The binder covers a surface of β-strands and neighbouring cysteine-bearing loops, where charged side chains sit among small hydrophobic patches. This surface belongs to a type II toxin-antitoxin system MqsA family antitoxin from Chloroflexota, and the binder is an antibody Fv. All structures and outcomes here are computed predictions, untested by experiment.

Target sequence: MICIICRQTDLIDGFTSIPLERDEFRLLIRNIPAQVCPNCGEAIVDEVAAIRLLDKAESIFEQGVMEGTHEY

Starting binder: VH: EVHLLESGGNLVQPGGSLRLSCAASGFTLSNSAISWVRQAPGKGLEWVSGVSGYGGSTDYADAVKGRFTITRDNSKNTLYLQMNSLRAEDTAIYYCAKNRVGGGYEEFGSWGQGTLVTVSS VL: DIQMTQSPSSLSASVGDRVTITCQASQDISDYLAWYQQKPGKAPELRIYDASKLHTGVPSRFSGSGSGTDFTFTISSLQPEDIATYYCQQYFKFKLTFGPGTKVDIK

Structure prediction before any mutation:
Amino acid sequence: MICIICRQTDLIDGFTSIPLERDEFRLLIRNIPAQVCPNCGEAIVDEVAAIRLLDKAESIFEQGVMEGTHEY
Amino acid sequence: EVHLLESGGNLVQPGGSLRLSCAASGFTLSNSAISWVRQAPGKGLEWVSGVSGYGGSTDYADAVKGRFTITRDNSKNTLYLQMNSLRAEDTAIYYCAKNRVGGGYEEFGSWGQGTLVTVSS
Amino acid sequence: DIQMTQSPSSLSASVGDRVTITCQASQDISDYLAWYQQKPGKAPELRIYDASKLHTGVPSRFSGSGSGTDFTFTISSLQPEDIATYYCQQYFKFKLTFGPGTKVDIK
């Protein structure tokens, strides 16, 4: 699939990171499977990865962790 | 191709104000974490301020909090740094830098050429 | 905040030499470490991310290793165009911080 942002190249399998912020919580989740543009760095996360990401985030919030970087 | 072009650096007196611009192209500014990183003459790199991707939260180094304001104009694909109450220690080359991938503050994949700010009497 | 240190502060080596630079973090940062090259008068450029991964287009003579608090950047065979100052940077925690730099010259 060609990158819809830069239209220069096809997306490739890779990883991205997403900041998740809620109230006083500030988390960064790393190594999320994604289709990544090697030219501009835009990333697309599918529904399965998105669901797992949200479950991971809720688990961290329930532990009371206020900020940090976590693995997918 | 990702490009970042800083402008607005100048000579200014202590207590003065200056606004820096970073014109961005080749990526979606609102989806990326973008930061200002400065380098005093002959010194190392110091993160100054940033805007996170997606949510657009702004963050500041303690040394500039309350004096500097970062803003992002998505319609112009431009990042700004308003610098007030400037001090001699703010003298530096100011770089605009984009994270490599994603929306978090991480490694900087692309940098502009920098713009020089000199604060001197 | 996480403090970063580097050793040595400067070095001189001959073309073809193996060059090693180290970086230490004040706390465990896992593998959330990048290395930048800054040639005289130029902006920094990313070389290594996630402690050991080569950024796109970077020559294979560059490598990185380490995890936790101790990290190493290696140039396997120093070339004239590698004259630069090298910086490490952590991104484990907000308020990104850089090491003080290591200046590499050719003697």

Binder residues are labelled HC (heavy chain) or LC (light chain), and unlabelled residues are the target's. Numbering is sequential along each chain and follows no antibody scheme. Each design modifies the best one so far, called the working design.

## Design 1: HC unchanged, two LC positions

The changes are LC Phe92→Asp and LC Lys93→Phe, in CDR-L3. LC Phe92 hydrogen-bonds to Thr69 through its backbone, while LC Lys93 only grazes Glu67 and Thr69. With both applied, binding is predicted to be enhanced, and this becomes the working design.

LC Asp92 keeps the backbone bond, and LC Phe93 just brushes Glu67. These contacts do not explain the gain, and neither change can be credited alone.

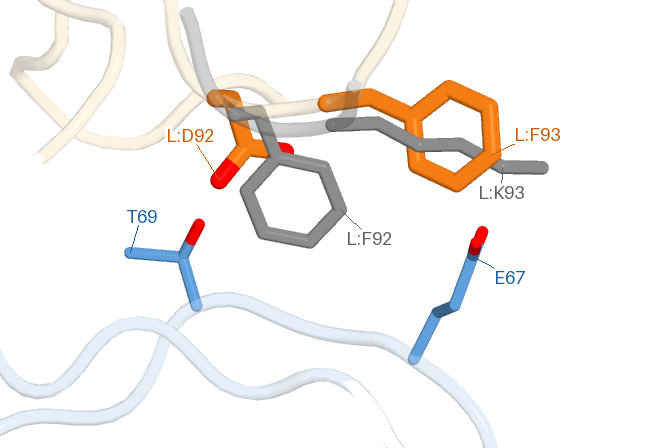
LC Phe92→Asp and LC Lys93→Phe, with old side chains in gray, new ones in orange, and the target's Glu67 and Thr69 in blue. Dashes in these pictures mark polar contacts in a single prediction; the description keeps to bonds found in a majority of the models.

## Design 2: HC 103

HC Gly103→Gln alters a CDR-H3 residue whose backbone hydrogen-bonds to that of Ser17. With this change, the binder's modelled hold loosens, so the glycine stays.

The glutamine preserves the bond and adds packing against Pro19. Glycine may allow a loop shape that other residues find costly, outweighing the added contact.

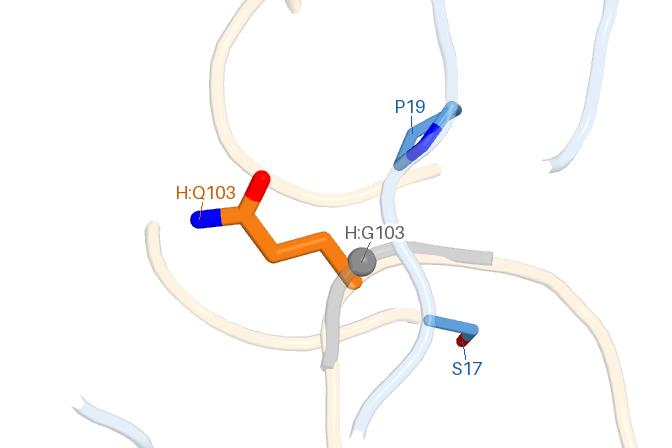
HC Gly103→Gln with the target's Ser17 and Pro19.

## Design 3: HC 52

Next comes HC Ser52→Leu in CDR-H2, where the serine scarcely reaches Pro19. Binding rises, per the model, and the leucine joins the working design.

HC Leu52 rests against Pro19. Elsewhere, HC Ser57 gains a backbone hydrogen bond to Glu21 and a hydrogen bond to Arg26, and LC Phe94 now meets Leu28. A nonpolar side chain probably suits the proline ring better than a small hydroxyl, and may help settle the surrounding loops.

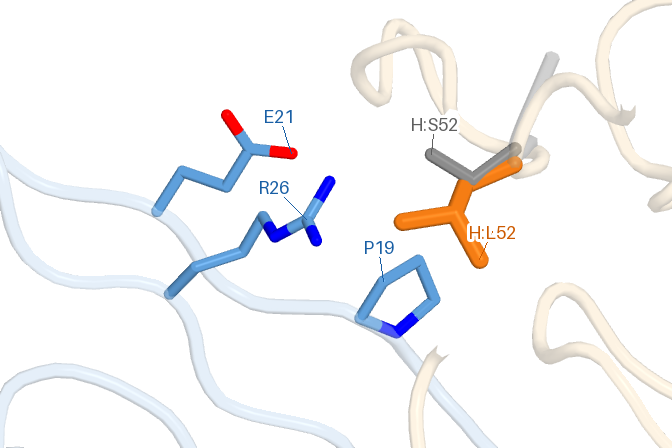
HC Ser52→Leu with the target's Pro19, Glu21 and Arg26.

## Design 4: HC 58 and 59

This design pairs HC Thr58→Ser with HC Asp59→His. The threonine lies at the fringe of Arg26, while the aspartate forms a salt bridge with it. The variant is expected to bind worse and is set aside.

HC Ser58 has no lasting contact, HC His59 only skims Glu67, and HC Ser57 loses its bond to Arg26. Removing the arginine's charge partner is the likeliest cause, though the changes are not separated.

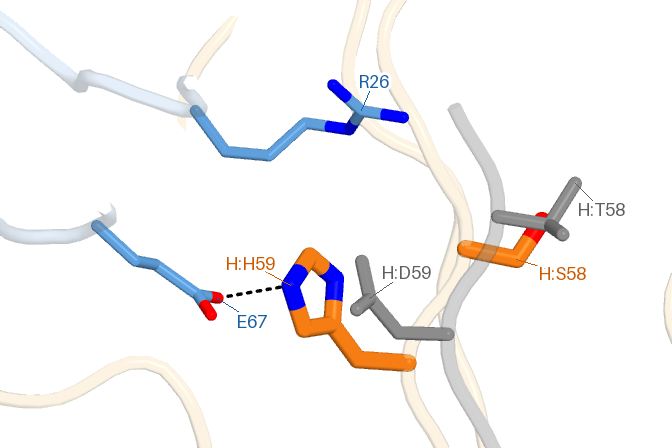
HC Asp59→His and HC Thr58→Ser with the target's Arg26 and Glu67.

## Design 5: HC 34 and 107

HC Ile34→Met in CDR-H1 and HC Glu107→Gly in CDR-H3 replace residues that make no consistent target contact. With these applied, computed binding is enhanced, and both are carried forward.

Neither new residue engages the target. However, HC Gly102 gains a backbone-to-backbone hydrogen bond with Gly41, while HC Val101 leaves Thr16. Either change, or both, may act indirectly by adjusting how CDR-H3 sits.

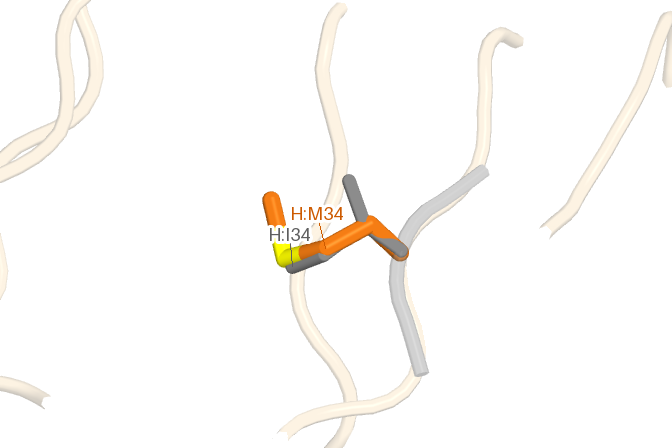
HC Ile34→Met, with no target residue near enough to be drawn.

## Design 6: HC 53

HC Gly53→Ser adds a small side chain where the glycine lightly touches Pro19. The predicted hold on the target loosens, and the working design stands.

The serine gains no firmer contact with Pro19. HC Val101 picks up Thr16 and LC Phe94 picks up Leu27, but HC Tyr54 leaves Ile18 and HC Glu106 loses its hydrogen bond to Ser17. The serine may nudge the loops into a poorer arrangement.

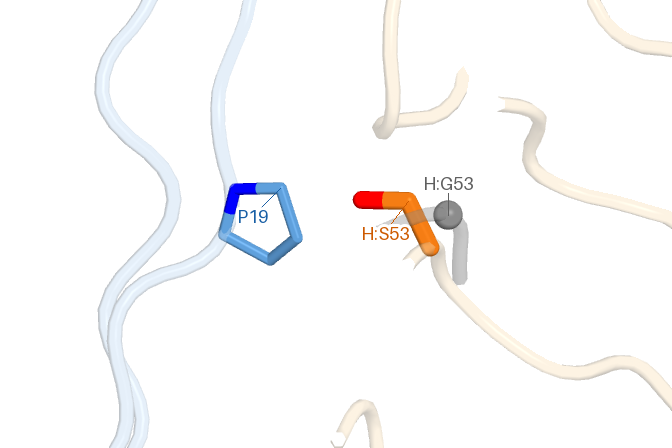
HC Gly53→Ser beside the target's Pro19.

## Design 7: HC 100 and 102

HC Arg100→Asn and HC Gly102→Glu are tried together. The arginine grazes Gly41, and the glycine bonds to it backbone to backbone. Binding drops sharply, per the model, and neither is kept.

The variant cannot be placed reliably on the target, so its contacts are unknown. A glutamate might crowd this close backbone approach or repel Glu42, and losing the arginine's positive charge could also matter.

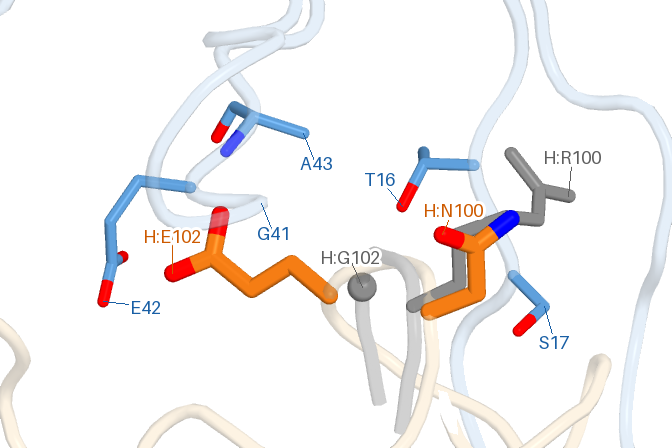
HC Gly102→Glu and HC Arg100→Asn laid onto the earlier design's pose, with the target's Thr16, Ser17, Gly41, Glu42 and Ala43.

## Design 8: HC 58 and 101

HC Thr58→Trp accompanies HC Val101→Ala. The threonine brushes Arg26, and the valine sits against Val36 and Gly41. This variant is predicted to bind far worse and is dropped.

The tryptophan remains marginal to Arg26, while the alanine keeps Gly41 but no longer reaches Val36. Lost hydrophobic packing is a plausible cause, although the bulky tryptophan may carry its own cost.

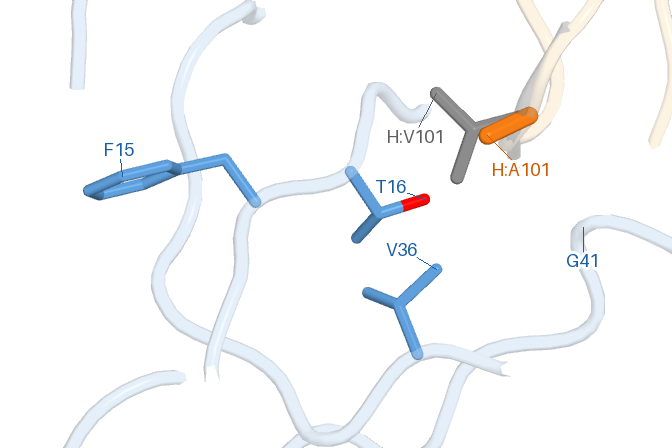
HC Val101→Ala with the target's Phe15, Thr16, Val36 and Gly41.

## Design 9: HC 56 and 98

The changes are HC Gly56→Asn and HC Lys98→Arg. The glycine skims Pro19 and Glu21, and the lysine hydrogen-bonds to the backbone of Cys40. With both applied, predicted binding is greatly reduced, leaving the working design as it is.

The arginine keeps the Cys40 bond, and the asparagine finds no stable partner. HC Ser57 loses its backbone bond to Glu21, HC Val101 leaves Val36, and HC Gly102 releases Gly41. The larger residues may displace both loops, but their shares of the loss are unknown.

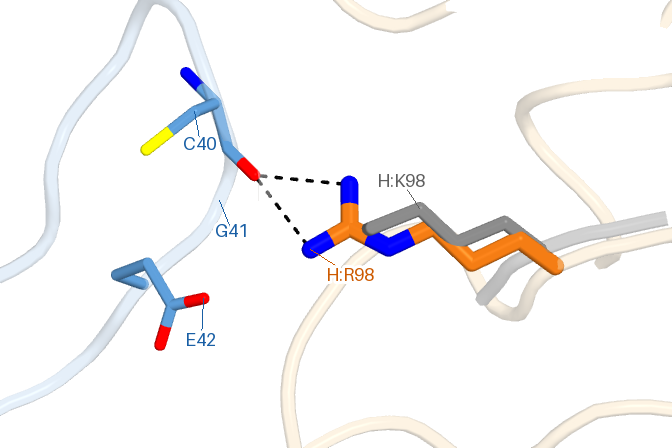
HC Lys98→Arg with the target's Cys40, Gly41 and Glu42.

## Design 10: HC 101 and LC 94

HC Val101→Lys comes with LC Phe94→Leu. The valine contacts Val36 and Gly41, while the phenylalanine lies against Arg26, Leu28 and Glu67. With this pair, the computed hold loosens greatly, and both are discarded.

The lysine touches Phe15 and Gly41 and hydrogen-bonds to the Phe15 backbone, but misses Val36, and HC Gly102 loses its Gly41 bond. The leucine merely grazes Arg26 and Glu67. The new contacts probably cannot repay the fit lost at both sites.

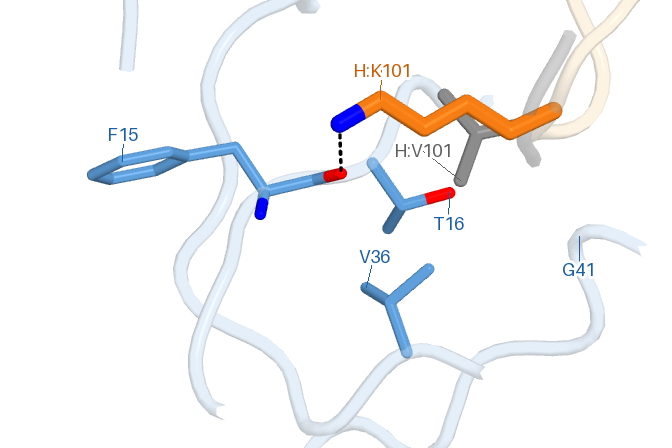
HC Val101→Lys with the target's Phe15, Thr16, Val36 and Gly41.

## Design 11: HC 54

HC Tyr54→Asn replaces an aromatic residue that leans on Ile18. Binding drops in the model, so the tyrosine remains.

The asparagine makes no persistent contact, and HC Val101 trades Gly41 for Thr16. A short polar side chain probably cannot cover the hydrophobic isoleucine as the ring does.

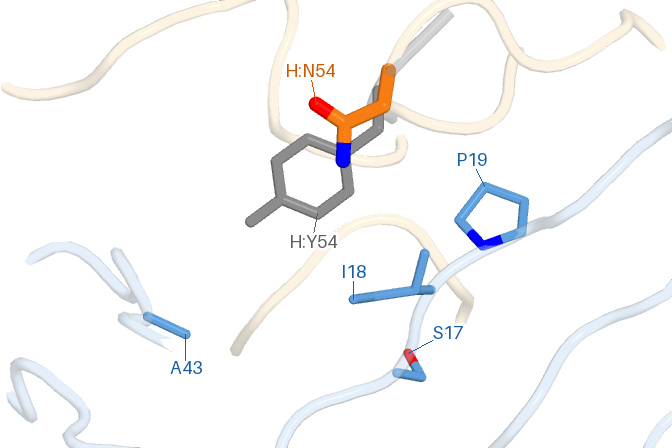
HC Tyr54→Asn with the target's Ser17, Ile18, Pro19 and Ala43.

## Design 12: HC 106 and LC 32

This design combines HC Glu106→Gly and LC Tyr32→Leu. The glutamate touches and hydrogen-bonds to Ser17 and forms a salt bridge with Arg30. The tyrosine rests on Arg30 and Thr69 and hydrogen-bonds to Glu71. The variant is expected to bind worse and is not adopted.

The glycine supplies none of the glutamate's contacts, and the leucine retains the packing without the Glu71 bond. Lost polar pairing at either site could explain the result.

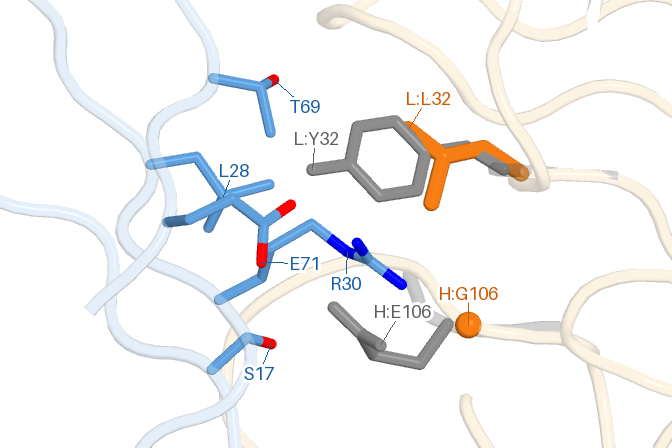
LC Tyr32→Leu and HC Glu106→Gly with the target's Ser17, Leu28, Arg30, Thr69 and Glu71.

## Design 13: HC 52 and LC 91

HC Leu52→Ile and LC Tyr91→Phe alter a leucine lying against Pro19 and a tyrosine at the edge of Arg30. With these applied, modelled binding is reduced, and neither is retained.

Both new residues keep those contacts. However, HC Tyr54 shifts from Ile18 to Pro19, HC Ser57 loses its backbone bond to Glu21, and HC Val101 exchanges Gly41 for Thr16. Isoleucine branches nearer the backbone than leucine and may shift its neighbours, though the LC change could contribute.

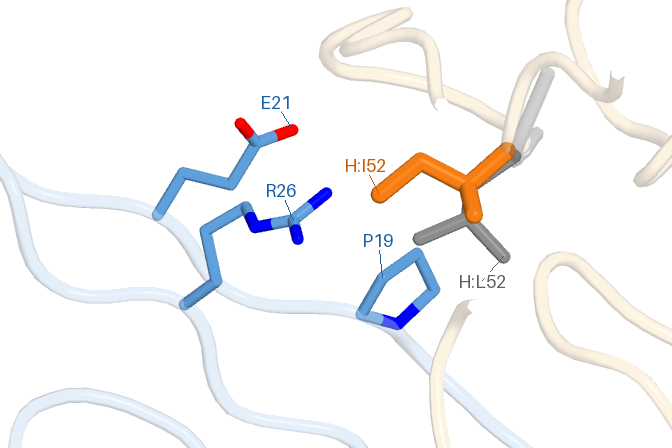
HC Leu52→Ile with the target's Pro19, Glu21 and Arg26.

## Design 14: HC 52 and 106

HC Leu52→Met and HC Glu106→Leu replace the leucine on Pro19 and the glutamate that engages Ser17 and Arg30. With them, the binder's predicted hold loosens, so the working design is unchanged.

The methionine still covers Pro19. HC Leu106 nestles against Thr16 and Ser17 but lacks the glutamate's hydrogen bond and salt bridge. HC Gly104 gains a backbone-to-backbone bond with Ser17, and HC Val101 swaps Gly41 for Thr16. Nonpolar packing seems a poor substitute for charge pairing here, though the methionine's effect is not isolated.

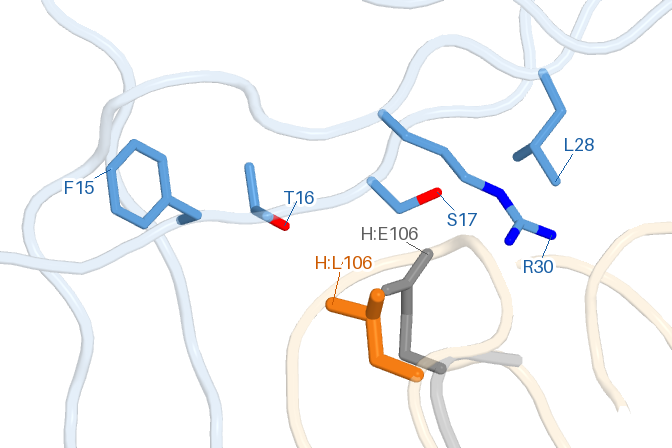
HC Glu106→Leu with the target's Phe15, Thr16, Ser17, Leu28 and Arg30.

## Design 15: HC 103 and LC 32

HC Gly103→Leu is tried with LC Tyr32→Trp. The glycine bonds to the Ser17 backbone, and the tyrosine contacts Arg30 and Thr69 while bonding to Glu71. Binding drops steeply, per the model, and the pair is rejected.

The leucine reaches Pro19 but loses the Ser17 bond, and the tryptophan keeps the packing but loses the Glu71 bond. HC Glu106 gains a bond to the Ser17 backbone, yet HC Gly104 releases Ser17, HC Tyr54 leaves Ile18, and HC Val101 leaves Gly41. Added bulk at either position probably disturbs the fit.

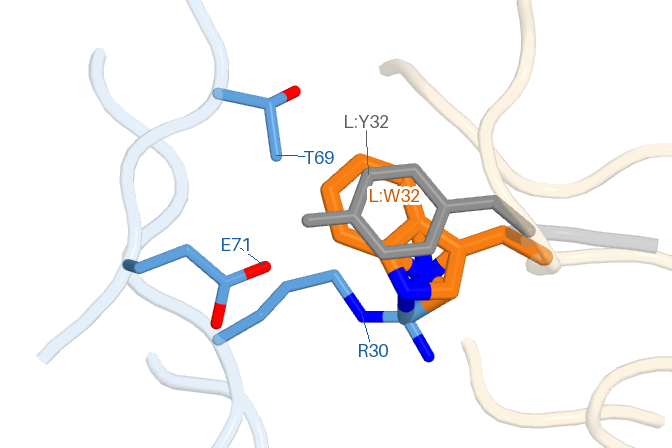
LC Tyr32→Trp with the target's Arg30, Thr69 and Glu71.

## What the target wants

Design 5 is the best overall, with a confidently modelled interface and far better predicted binding than the start. It carries LC Phe92→Asp, LC Lys93→Phe, HC Ser52→Leu, HC Ile34→Met and HC Glu107→Gly.

Final binder: VH: EVHLLESGGNLVQPGGSLRLSCAASGFTLSNSAMSWVRQAPGKGLEWVSGVLGYGGSTDYADAVKGRFTITRDNSKNTLYLQMNSLRAEDTAIYYCAKNRVGGGYEGFGSWGQGTLVTVSS VL: DIQMTQSPSSLSASVGDRVTITCQASQDISDYLAWYQQKPGKAPELRIYDASKLHTGVPSRFSGSGSGTDFTFTISSLQPEDIATYYCQQYDFFKLTFGPGTKVDIK

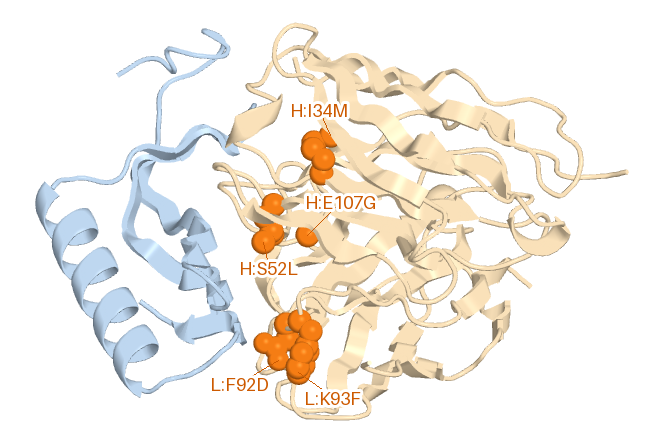
The final complex, with the target in pale blue, the binder in pale orange, and side chains that differ from the start as orange spheres.

The predictions favor well-fitted nonpolar contacts: HC Leu52 on Pro19, aromatic HC Tyr54 on Ile18, compact HC Val101 on Val36, and aromatic LC Phe94 across Arg26, Leu28 and Glu67. The first two rest on single changes, the others on less decisive paired ones.

They also favor acidic partners for the target's arginines, HC Asp59 for Arg26 and HC Glu106 for Arg30, and a tyrosine at LC 32 that both packs and bonds to Glu71, again judging from paired changes. LC Asp31 and LC Asp50 also pair with Arg30, and HC Thr28 and HC Asn31 bond to Glu42, but these are never varied.

In CDR-H3, the predictions favor keeping HC Lys98 at Cys40 and the glycines at HC 102 to 104, whose backbones bond to Gly41 and Ser17. They argue against adding side chains at HC 53 and 103, and probably at HC 56 and 102, and against giving up a salt bridge or backbone hydrogen bond for extra packing.